Biochemist: The target is antibiotic biosynthesis monooxygenase from Pseudomonadaceae.

Target sequence: MSPSAIAIVRVQAFPGQGSALGAHLNELLDQVRQQPGCQSGELRALAADRWQVQTRWASQADLEAHLSGSKAQQWLGRLGCGELAQGLEFESRSAD

Starting antibody Fv: VH: QVQLVQSGAEVKKPGSSVKVSCKASGYTHTTSQIHWVRQAPGQGLEWMGEILPIINYADYNQRFKGRVTITADESTSTAYMELSSLRSEDTAVYYCARRTWEDGPRTLIWGQGTLVTVSS VL: DIVMTQTPLSLSVTPGQPASISCRSSQSLQKGDNYYLLHWYLQKPGQSPQLLIYEASKRKSGVPDRFSGSGSGTDFTLKISRVEAEDVGVYYCMQNLKLPKTFGQGTKLEIK

Computed backbone of the complex, before any changes:
Amino acid sequence: MSPSAIAIVRVQAFPGQGSALGAHLNELLDQVRQQPGCQSGELRALAADRWQVQTRWASQADLEAHLSGSKAQQWLGRLGCGELAQGLEFESRSAD
Amino acid sequence: QVQLVQSGAEVKKPGSSVKVSCKASGYTHTTSQIHWVRQAPGQGLEWMGEILPIINYADYNQRFKGRVTITADESTSTAYMELSSLRSEDTAVYYCARRTWEDGPRTLIWGQGTLVTVSS
Amino acid sequence: DIVMTQTPLSLSVTPGQPASISCRSSQSLQKGDNYYLLHWYLQKPGQSPQLLIYEASKRKSGVPDRFSGSGSGTDFTLKISRVEAEDVGVYYCMQNLKLPKTFGQGTKLEIK
Repeated sequence: MSPSAIAIVRVQAFPGQGSALGAHLNELLDQVRQQPGCQSGELRALAADRWQVQTRWASQADLEAHLSGSKAQQWLGRLGCGELAQGLEFESRSAD
Repeated sequence: QVQLVQSGAEVKKPGSSVKVSCKASGYTHTTSQIHWVRQAPGQGLEWMGEILPIINYADYNQRFKGRVTITADESTSTAYMELSSLRSEDTAVYYCARRTWEDGPRTLIWGQGTLVTVSS
Repeated sequence: DIVMTQTPLSLSVTPGQPASISCRSSQSLQKGDNYYLLHWYLQKPGQSPQLLIYEASKRKSGVPDRFSGSGSGTDFTLKISRVEAEDVGVYYCMQNLKLPKTFGQGTKLEIK
């Protein structure tokens, strides 16, 4: 059986810019929820300057299609290059 | 802890290319940016570029424009750095390094380094 | 590119004595209030570089408290209150405020 997939992005804000980053992530998450196969998305503060975005996908293939698309490359690229955040970490796993 | 294991030393002729691999090994559930840094013998560190493997998005130091290509293969947890049109000045130890999300602020863990020697 | 200038380039220190290394950047490294994207690495002989101090003044977990960092804007200092034999190596400052990320030239610390 091919289970659903969970993607987790952890993002480190610059000090004092945690709220601004959270607002940007909320906006981006609204767009991610519109992607084919996206079942849910959740934004959670891990600390004043650290955020977690968790999304659930109907399949690993749907997640991979999203990650290969231009939308994901635009927003993840901006987070990863140090413009909007100090960096990011990505993790995926099967949903139980 | 995650370890970065790089491919072995290489001897190359001027004008050729080299491709160095950097594989994440050990127990890890995460990916993040992979950086490439070189160090010529007796010299300091020089950042070459970086890649975010999950979306295959790379940034380069403009000093290497046109000669460096950084790629990643997520299925094998391996990043690659290819340097073309090699010159004797490119003789260096090439390191990959990865950010970790432990201890709050970012730290780098480094590969063991790959010596590339360019000689005729 | 942001140029990072370290002084001195070489230090020879008697064990137990203090050491001080300066790093100056060509542009302010400030990102937000009292936050500086300046980091210090130590490369021990035959090893890969290792982070000592991040964000100008914060010690990485496991780094002895004889290491301290200070500074702001464009001027930063790494201090070792009492040098030990294990501190031998080359110290680099590095900025990651703007691409390309750049390192200082390095400061070689030796035991006298």

Structural biologist: All structures and effects here come from comparing computed models of the interface, not from measurements.

Biochemist: Numbering each chain sequentially, what does heavy Trp101Asn do?

Structural biologist: Heavy Trp101, in CDR-H3, rests against target Glu89 and hydrogen-bonds to it through its backbone. Predicted affinity is lower with asparagine. The variant has no reliable placement, but a small polar group probably cannot replace the ring's packing surface.

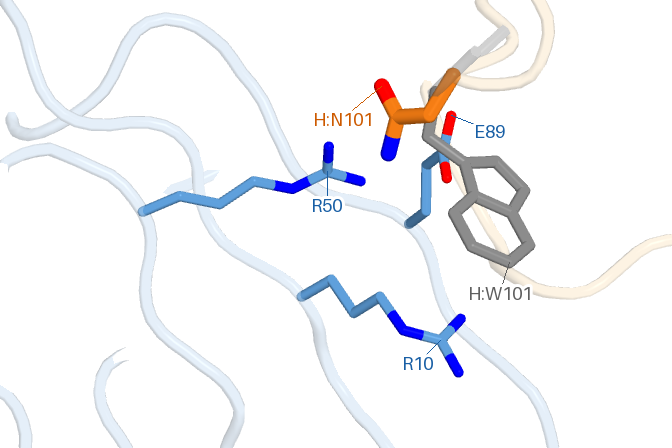
Heavy Trp101Asn overlaid on the parent pose near target Arg10, Arg50 and Glu89, with the old side chain gray, the new orange and target residues blue. The close-ups each come from a single predicted structure, whose polar contacts are dashed; only those that persist from model to model count as bonds in the text.

Biochemist: What about heavy His29Arg + heavy Trp101Phe + light Gly32Tyr?

Structural biologist: Heavy His29 in CDR-H1 touches target Glu91, the tryptophan meets target Glu89, and light Gly32 in CDR-L1 grazes target Gln17. Predicted affinity is much higher, and this becomes the parent sequence.

The arginine still touches Glu91, the phenylalanine contacts target Gln12, Arg50, Gly87, Leu88 and Glu89, and the tyrosine covers target Phe14 and Gln17. Broader aromatic packing may outweigh losses elsewhere, including light Tyr35's hydrogen bond to target Gln86, though no single mutation can take the credit.

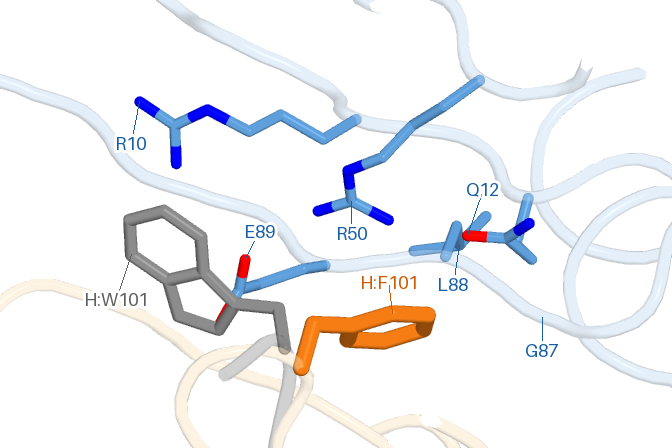
Heavy Trp101Phe among target Gln12, Arg50, Gly87, Leu88 and Glu89.

Biochemist: How does heavy Ser32Arg + light Tyr32Glu fare?

Structural biologist: Heavy Ser32 in CDR-H1 brushes target Leu88 and Glu89, while light Tyr32 lies against target Phe14 and Gln17. The pair is expected to reduce affinity sharply. No dependable pose emerges; arginine may crowd the target strand, and glutamate may suit Phe14 poorly.

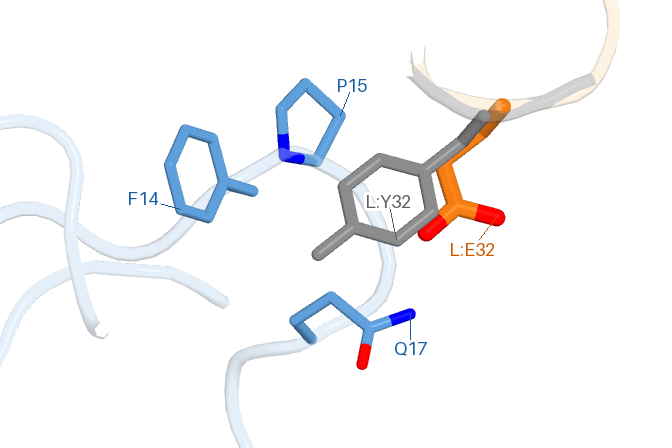
Light Tyr32Glu overlaid on the parent pose beside target Phe14, Pro15 and Gln17.

Biochemist: And heavy Thr30Glu + heavy Ser32Tyr?

Structural biologist: The threonine contacts target Glu91, and the serine skims target Leu88 and Glu89. Predicted affinity is much lower. The geometry is uncertain, but repulsion from Glu91 or excess bulk at heavy position 32 could contribute.

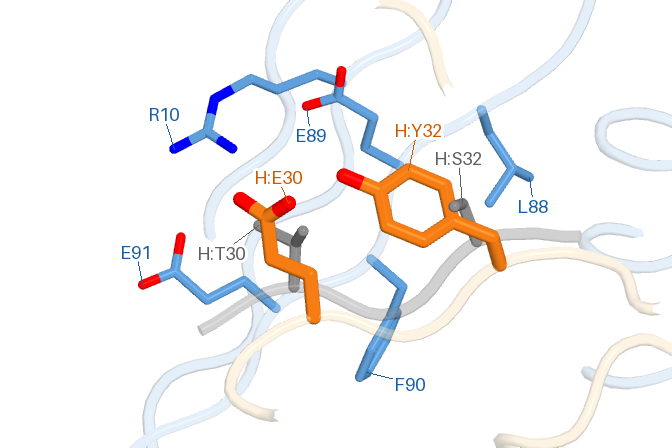
Heavy Thr30Glu + heavy Ser32Tyr near target Leu88, Glu89, Phe90 and Glu91.

Biochemist: What happens with light Tyr32Phe?

Structural biologist: The tyrosine covers target Phe14 and Gln17. Predicted affinity is essentially unchanged, so the parent sequence keeps tyrosine. Phenylalanine makes the same contacts, suggesting that the hydroxyl adds little.

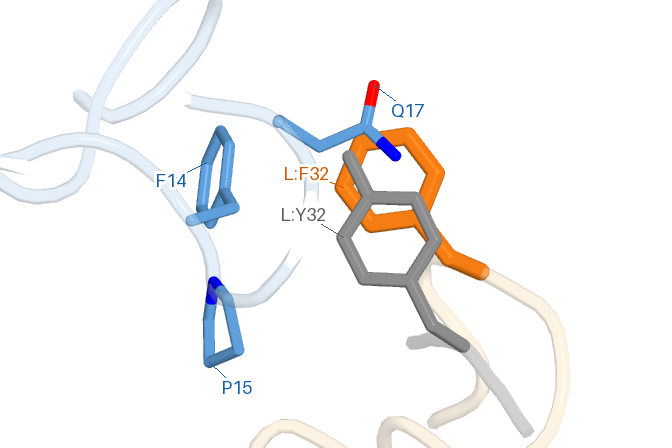
Light Tyr32Phe beside target Phe14, Pro15 and Gln17.

Biochemist: What of heavy Gln33Asn + heavy Ile54Val?

Structural biologist: Heavy Gln33 hydrogen-bonds to the backbone of target Gly80, and heavy Ile54 in CDR-H2 touches target Leu67 and Phe90. Together the mutations are expected to enhance affinity, and both are carried forward. Asparagine keeps the bond and also packs against Gly80, while valine retains both hydrophobic contacts. The shorter side chains may allow a closer fit.

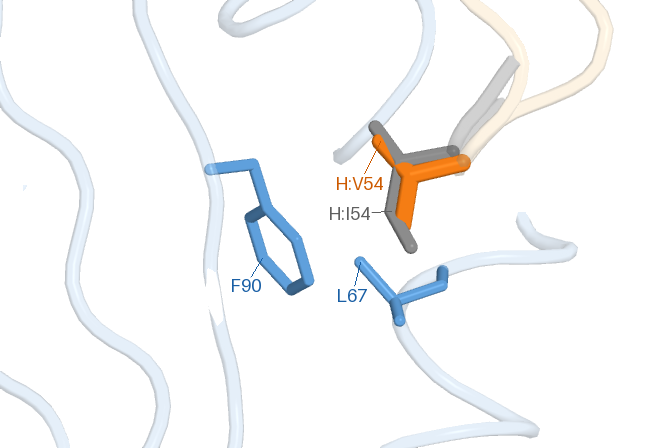
Heavy Ile54Val with target Leu67 and Phe90.

Biochemist: How about heavy Ile55Leu + heavy Phe101Arg + light Tyr35Asp?

Structural biologist: Heavy Ile55 sits against the target's helical residues Leu67, Ala72, Gln73 and Leu76, with its backbone hydrogen-bonded to Gln73. Heavy Phe101 lies on the target strands, and light Tyr35 meets target Phe14 and Pro15. Predicted affinity is far lower, with no trustworthy pose. Exchanging two packed rings for charges is a plausible cause.

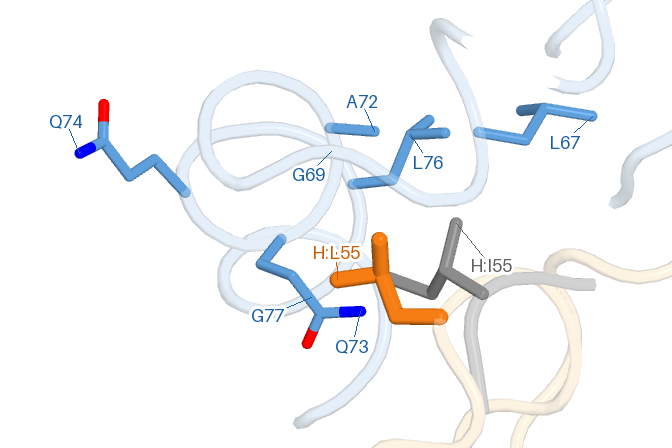
Heavy Ile55Leu overlaid on the parent pose near target Leu67, Ala72, Gln73 and Leu76.

Biochemist: And heavy Thr31Gln + heavy Phe101Arg + light Lys31Arg?

Structural biologist: Heavy Thr31 touches target Phe90 and pairs with it backbone to backbone. Heavy Phe101's neighbors include target Arg50 and Glu89, and light Lys31 contacts target Phe14. This trial is expected to reduce affinity greatly. The new contacts are unresolved, but arginine at heavy position 101 might be repelled by Arg50 despite the nearby glutamate.

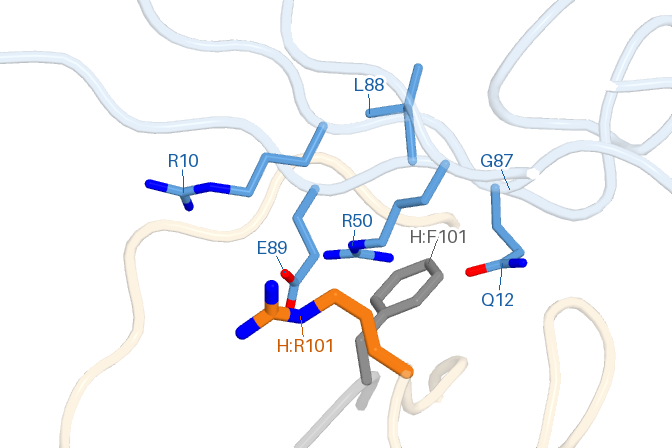
Heavy Phe101Arg overlaid on the parent pose near target Arg10, Gln12, Arg50 and Glu89.

Biochemist: What does heavy Asn33Pro + heavy Arg99Ile give?

Structural biologist: The asparagine hydrogen-bonds to the target backbone at Gly80, and the CDR-H3 arginine does so at Gln86. Predicted affinity is much lower. The antibody cannot be placed reliably, perhaps because neither new side chain can form a hydrogen bond.

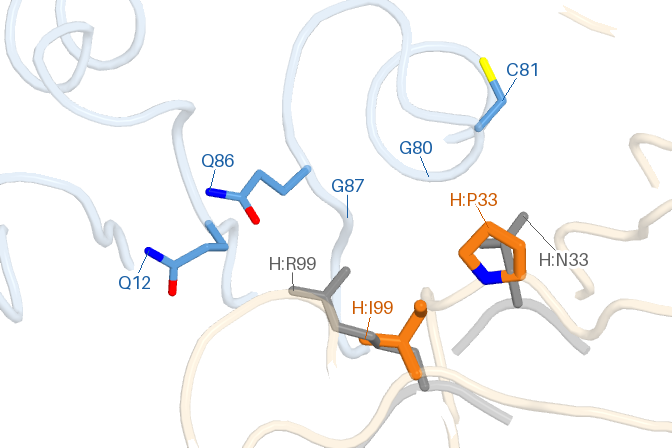
Heavy Asn33Pro + heavy Arg99Ile overlaid on the parent pose near target Gly80 and Gln86.

Biochemist: What about heavy Ile55Phe + heavy Tyr57Asn + light Glu55Val?

Structural biologist: Heavy Ile55 occupies the helical patch, heavy Tyr57 covers target Gly77, and light Glu55 in CDR-L2 just reaches target Pro15 and Gln86. Expected affinity drops steeply, and the binding mode is unclear. Phenylalanine may fit the patch poorly, while asparagine may leave Gly77 uncovered.

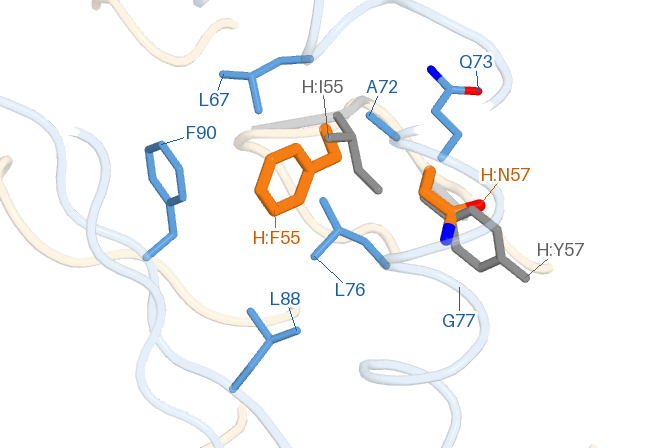
Heavy Ile55Phe + heavy Tyr57Asn near target Leu67, Gln73, Leu76 and Gly77.

Biochemist: And heavy Asn33Ser + heavy Arg98Tyr + heavy Phe101Tyr?

Structural biologist: The asparagine bonds to target Gly80, the arginine has no consistent target partner, and the phenylalanine lies across the strands. Predicted affinity is far lower. Serine might fall short of Gly80, or the added hydroxyl at heavy position 101 might not fit, but without a credible pose the cause stays open.

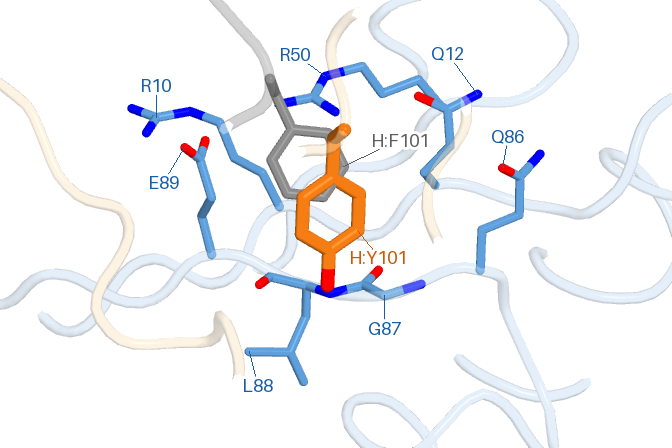
Heavy Phe101Tyr overlaid on the parent pose near target Gln12, Arg50 and Glu89.

Biochemist: How does heavy Thr30Ala + heavy Glu50Asp + heavy Ile55Gly compare?

Structural biologist: The threonine touches target Glu91, the CDR-H2 glutamate grazes target Gly80 and Cys81, and the isoleucine fills the helical patch. These mutations are expected to reduce affinity markedly. No clear arrangement results, but shortening all three probably sacrifices packing.

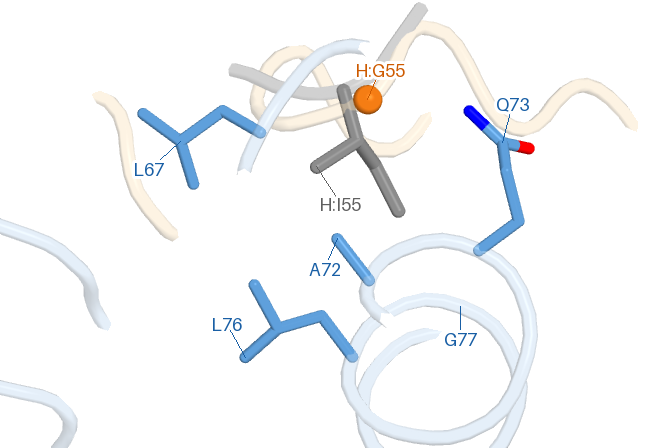
Heavy Ile55Gly overlaid on the parent pose near target Leu67, Ala72, Gln73 and Leu76.

Biochemist: What happens with heavy Ile55Leu + heavy Tyr57Ile?

Structural biologist: The original residues cover the patch around target Leu76 and neighboring Gly77. Predicted affinity is much lower, and the contacts cannot be assigned. Both replacements are hydrophobic, so shape seems to matter here as well.

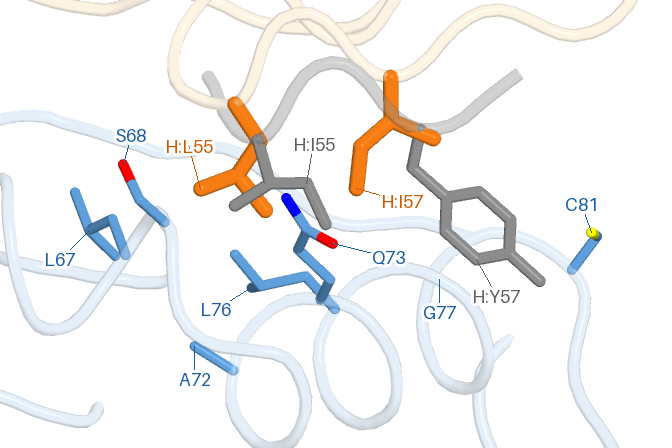
Heavy Ile55Leu + heavy Tyr57Ile near target Leu67, Gln73, Leu76 and Gly77.

Biochemist: And heavy Pro105Phe?

Structural biologist: This CDR-H3 proline makes no persistent contact with the target. Predicted affinity is higher with phenylalanine, which joins the parent sequence.

The ring contacts target Gln12, Gln86, Gly87, Leu88 and Glu89. Heavy Phe101 gives up Gly87 and Leu88 and reaches target Arg10, while heavy Arg106 loses Gln86. Target Glu89 gains a salt bridge with heavy Arg98 and packing from heavy Thr30. The benefit probably reflects both added aromatic surface and a rearranged loop.

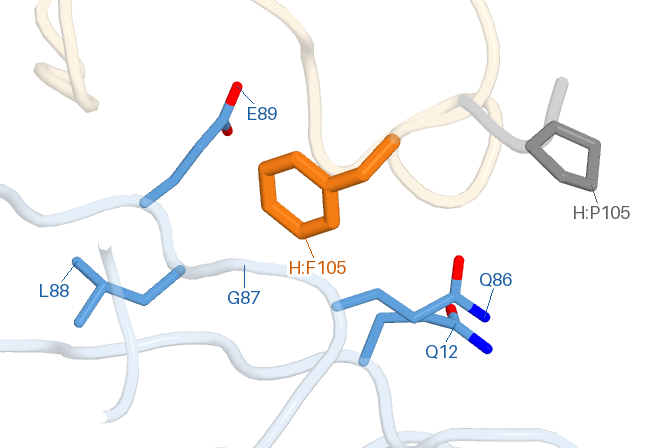
Heavy Pro105Phe, with the previous antibody overlaid on the new pose, near target Gln12 and Gln86 through Glu89.

Biochemist: What of heavy Ser32Trp + heavy Val54Met + heavy Ile55Tyr?

Structural biologist: The serine now rests on target Glu89, the valine on target Leu67 and Phe90, and the isoleucine on the helical patch. The combination is expected to reduce affinity substantially. There is no convincing pose, possibly because three larger side chains overfill occupied space.

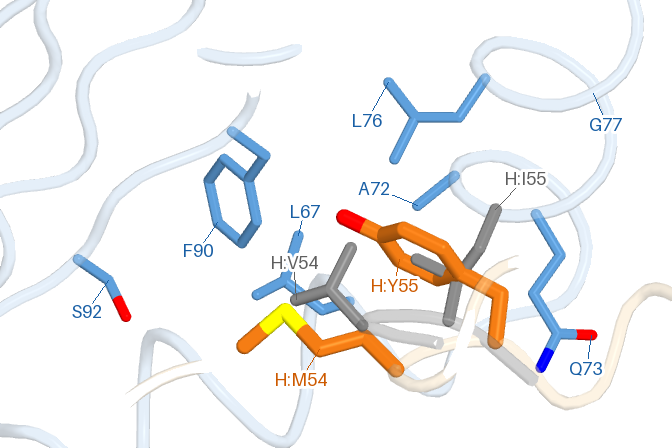
Heavy Val54Met + heavy Ile55Tyr near target Leu67, Gln73, Leu76 and Phe90.

Biochemist: How about heavy Asn33Pro + heavy Arg99Ile + light Leu29Val?

Structural biologist: The asparagine touches target Gly80, the arginine bonds to the backbone of target Gln86, and the CDR-L1 leucine has no regular target contact. Predicted affinity is far lower, with placement uncertain. As with this heavy pair earlier, losing the arginine's bond or constraining CDR-H1 with proline may be responsible.

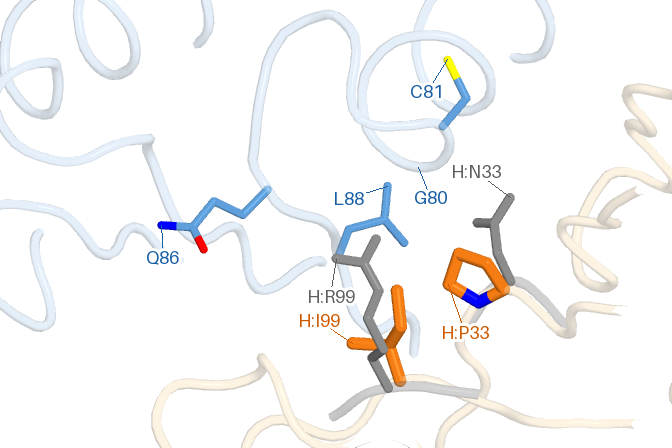
Heavy Asn33Pro + heavy Arg99Ile near target Gly80, Cys81, Gln86 and Leu88.

Biochemist: Which design comes out best overall?

Structural biologist: It carries heavy His29Arg + heavy Gln33Asn + heavy Ile54Val + heavy Trp101Phe + heavy Pro105Phe + light Gly32Tyr. Its interface is modelled with confidence, and its predicted affinity is much higher than the starting design's.

Its sequence is: VH: QVQLVQSGAEVKKPGSSVKVSCKASGYTRTTSNIHWVRQAPGQGLEWMGEILPVINYADYNQRFKGRVTITADESTSTAYMELSSLRSEDTAVYYCARRTFEDGFRTLIWGQGTLVTVSS VL: DIVMTQTPLSLSVTPGQPASISCRSSQSLQKYDNYYLLHWYLQKPGQSPQLLIYEASKRKSGVPDRFSGSGSGTDFTLKISRVEAEDVGVYYCMQNLKLPKTFGQGTKLEIK

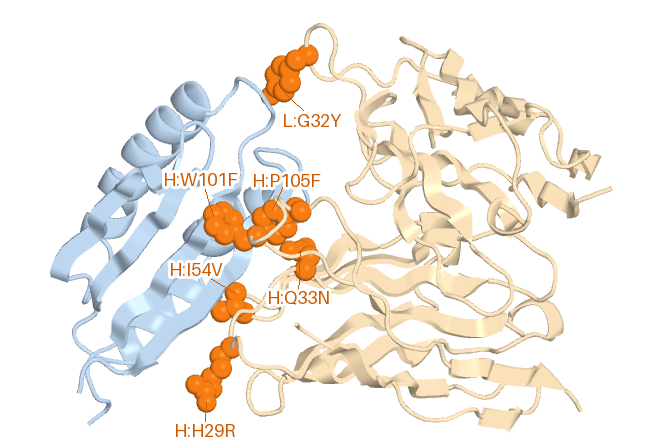
The whole final complex, with the target pale blue, the antibody pale orange and side chains that differ from the start as orange spheres.

Biochemist: So what does this target want from a binder?

Structural biologist: The predictions favor phenylalanines at heavy positions 101 and 105 over the target strands around Glu89, with only the gain at 105 isolated by a single mutation. Polar contacts surround them: heavy Arg98 pairs with target Glu89, heavy Arg99 bonds to the backbone of target Gln86, and heavy Thr31 pairs backbones with target Phe90.

On the helical side, they favor aliphatic heavy Leu52, Val54 and Ile55 around target Leu67 and Leu76, heavy Tyr57 over target Gly77, and heavy Asn33 against target Gly80. The target's Phe14 loop takes light Lys31, light Tyr35 and either tyrosine or phenylalanine at light position 32.

They disfavor asparagine at heavy position 101. They also argue against charges in place of contacting rings, bulk at heavy position 32, and replacing heavy Ile55 or Arg99, although those cautions rest on combined mutations.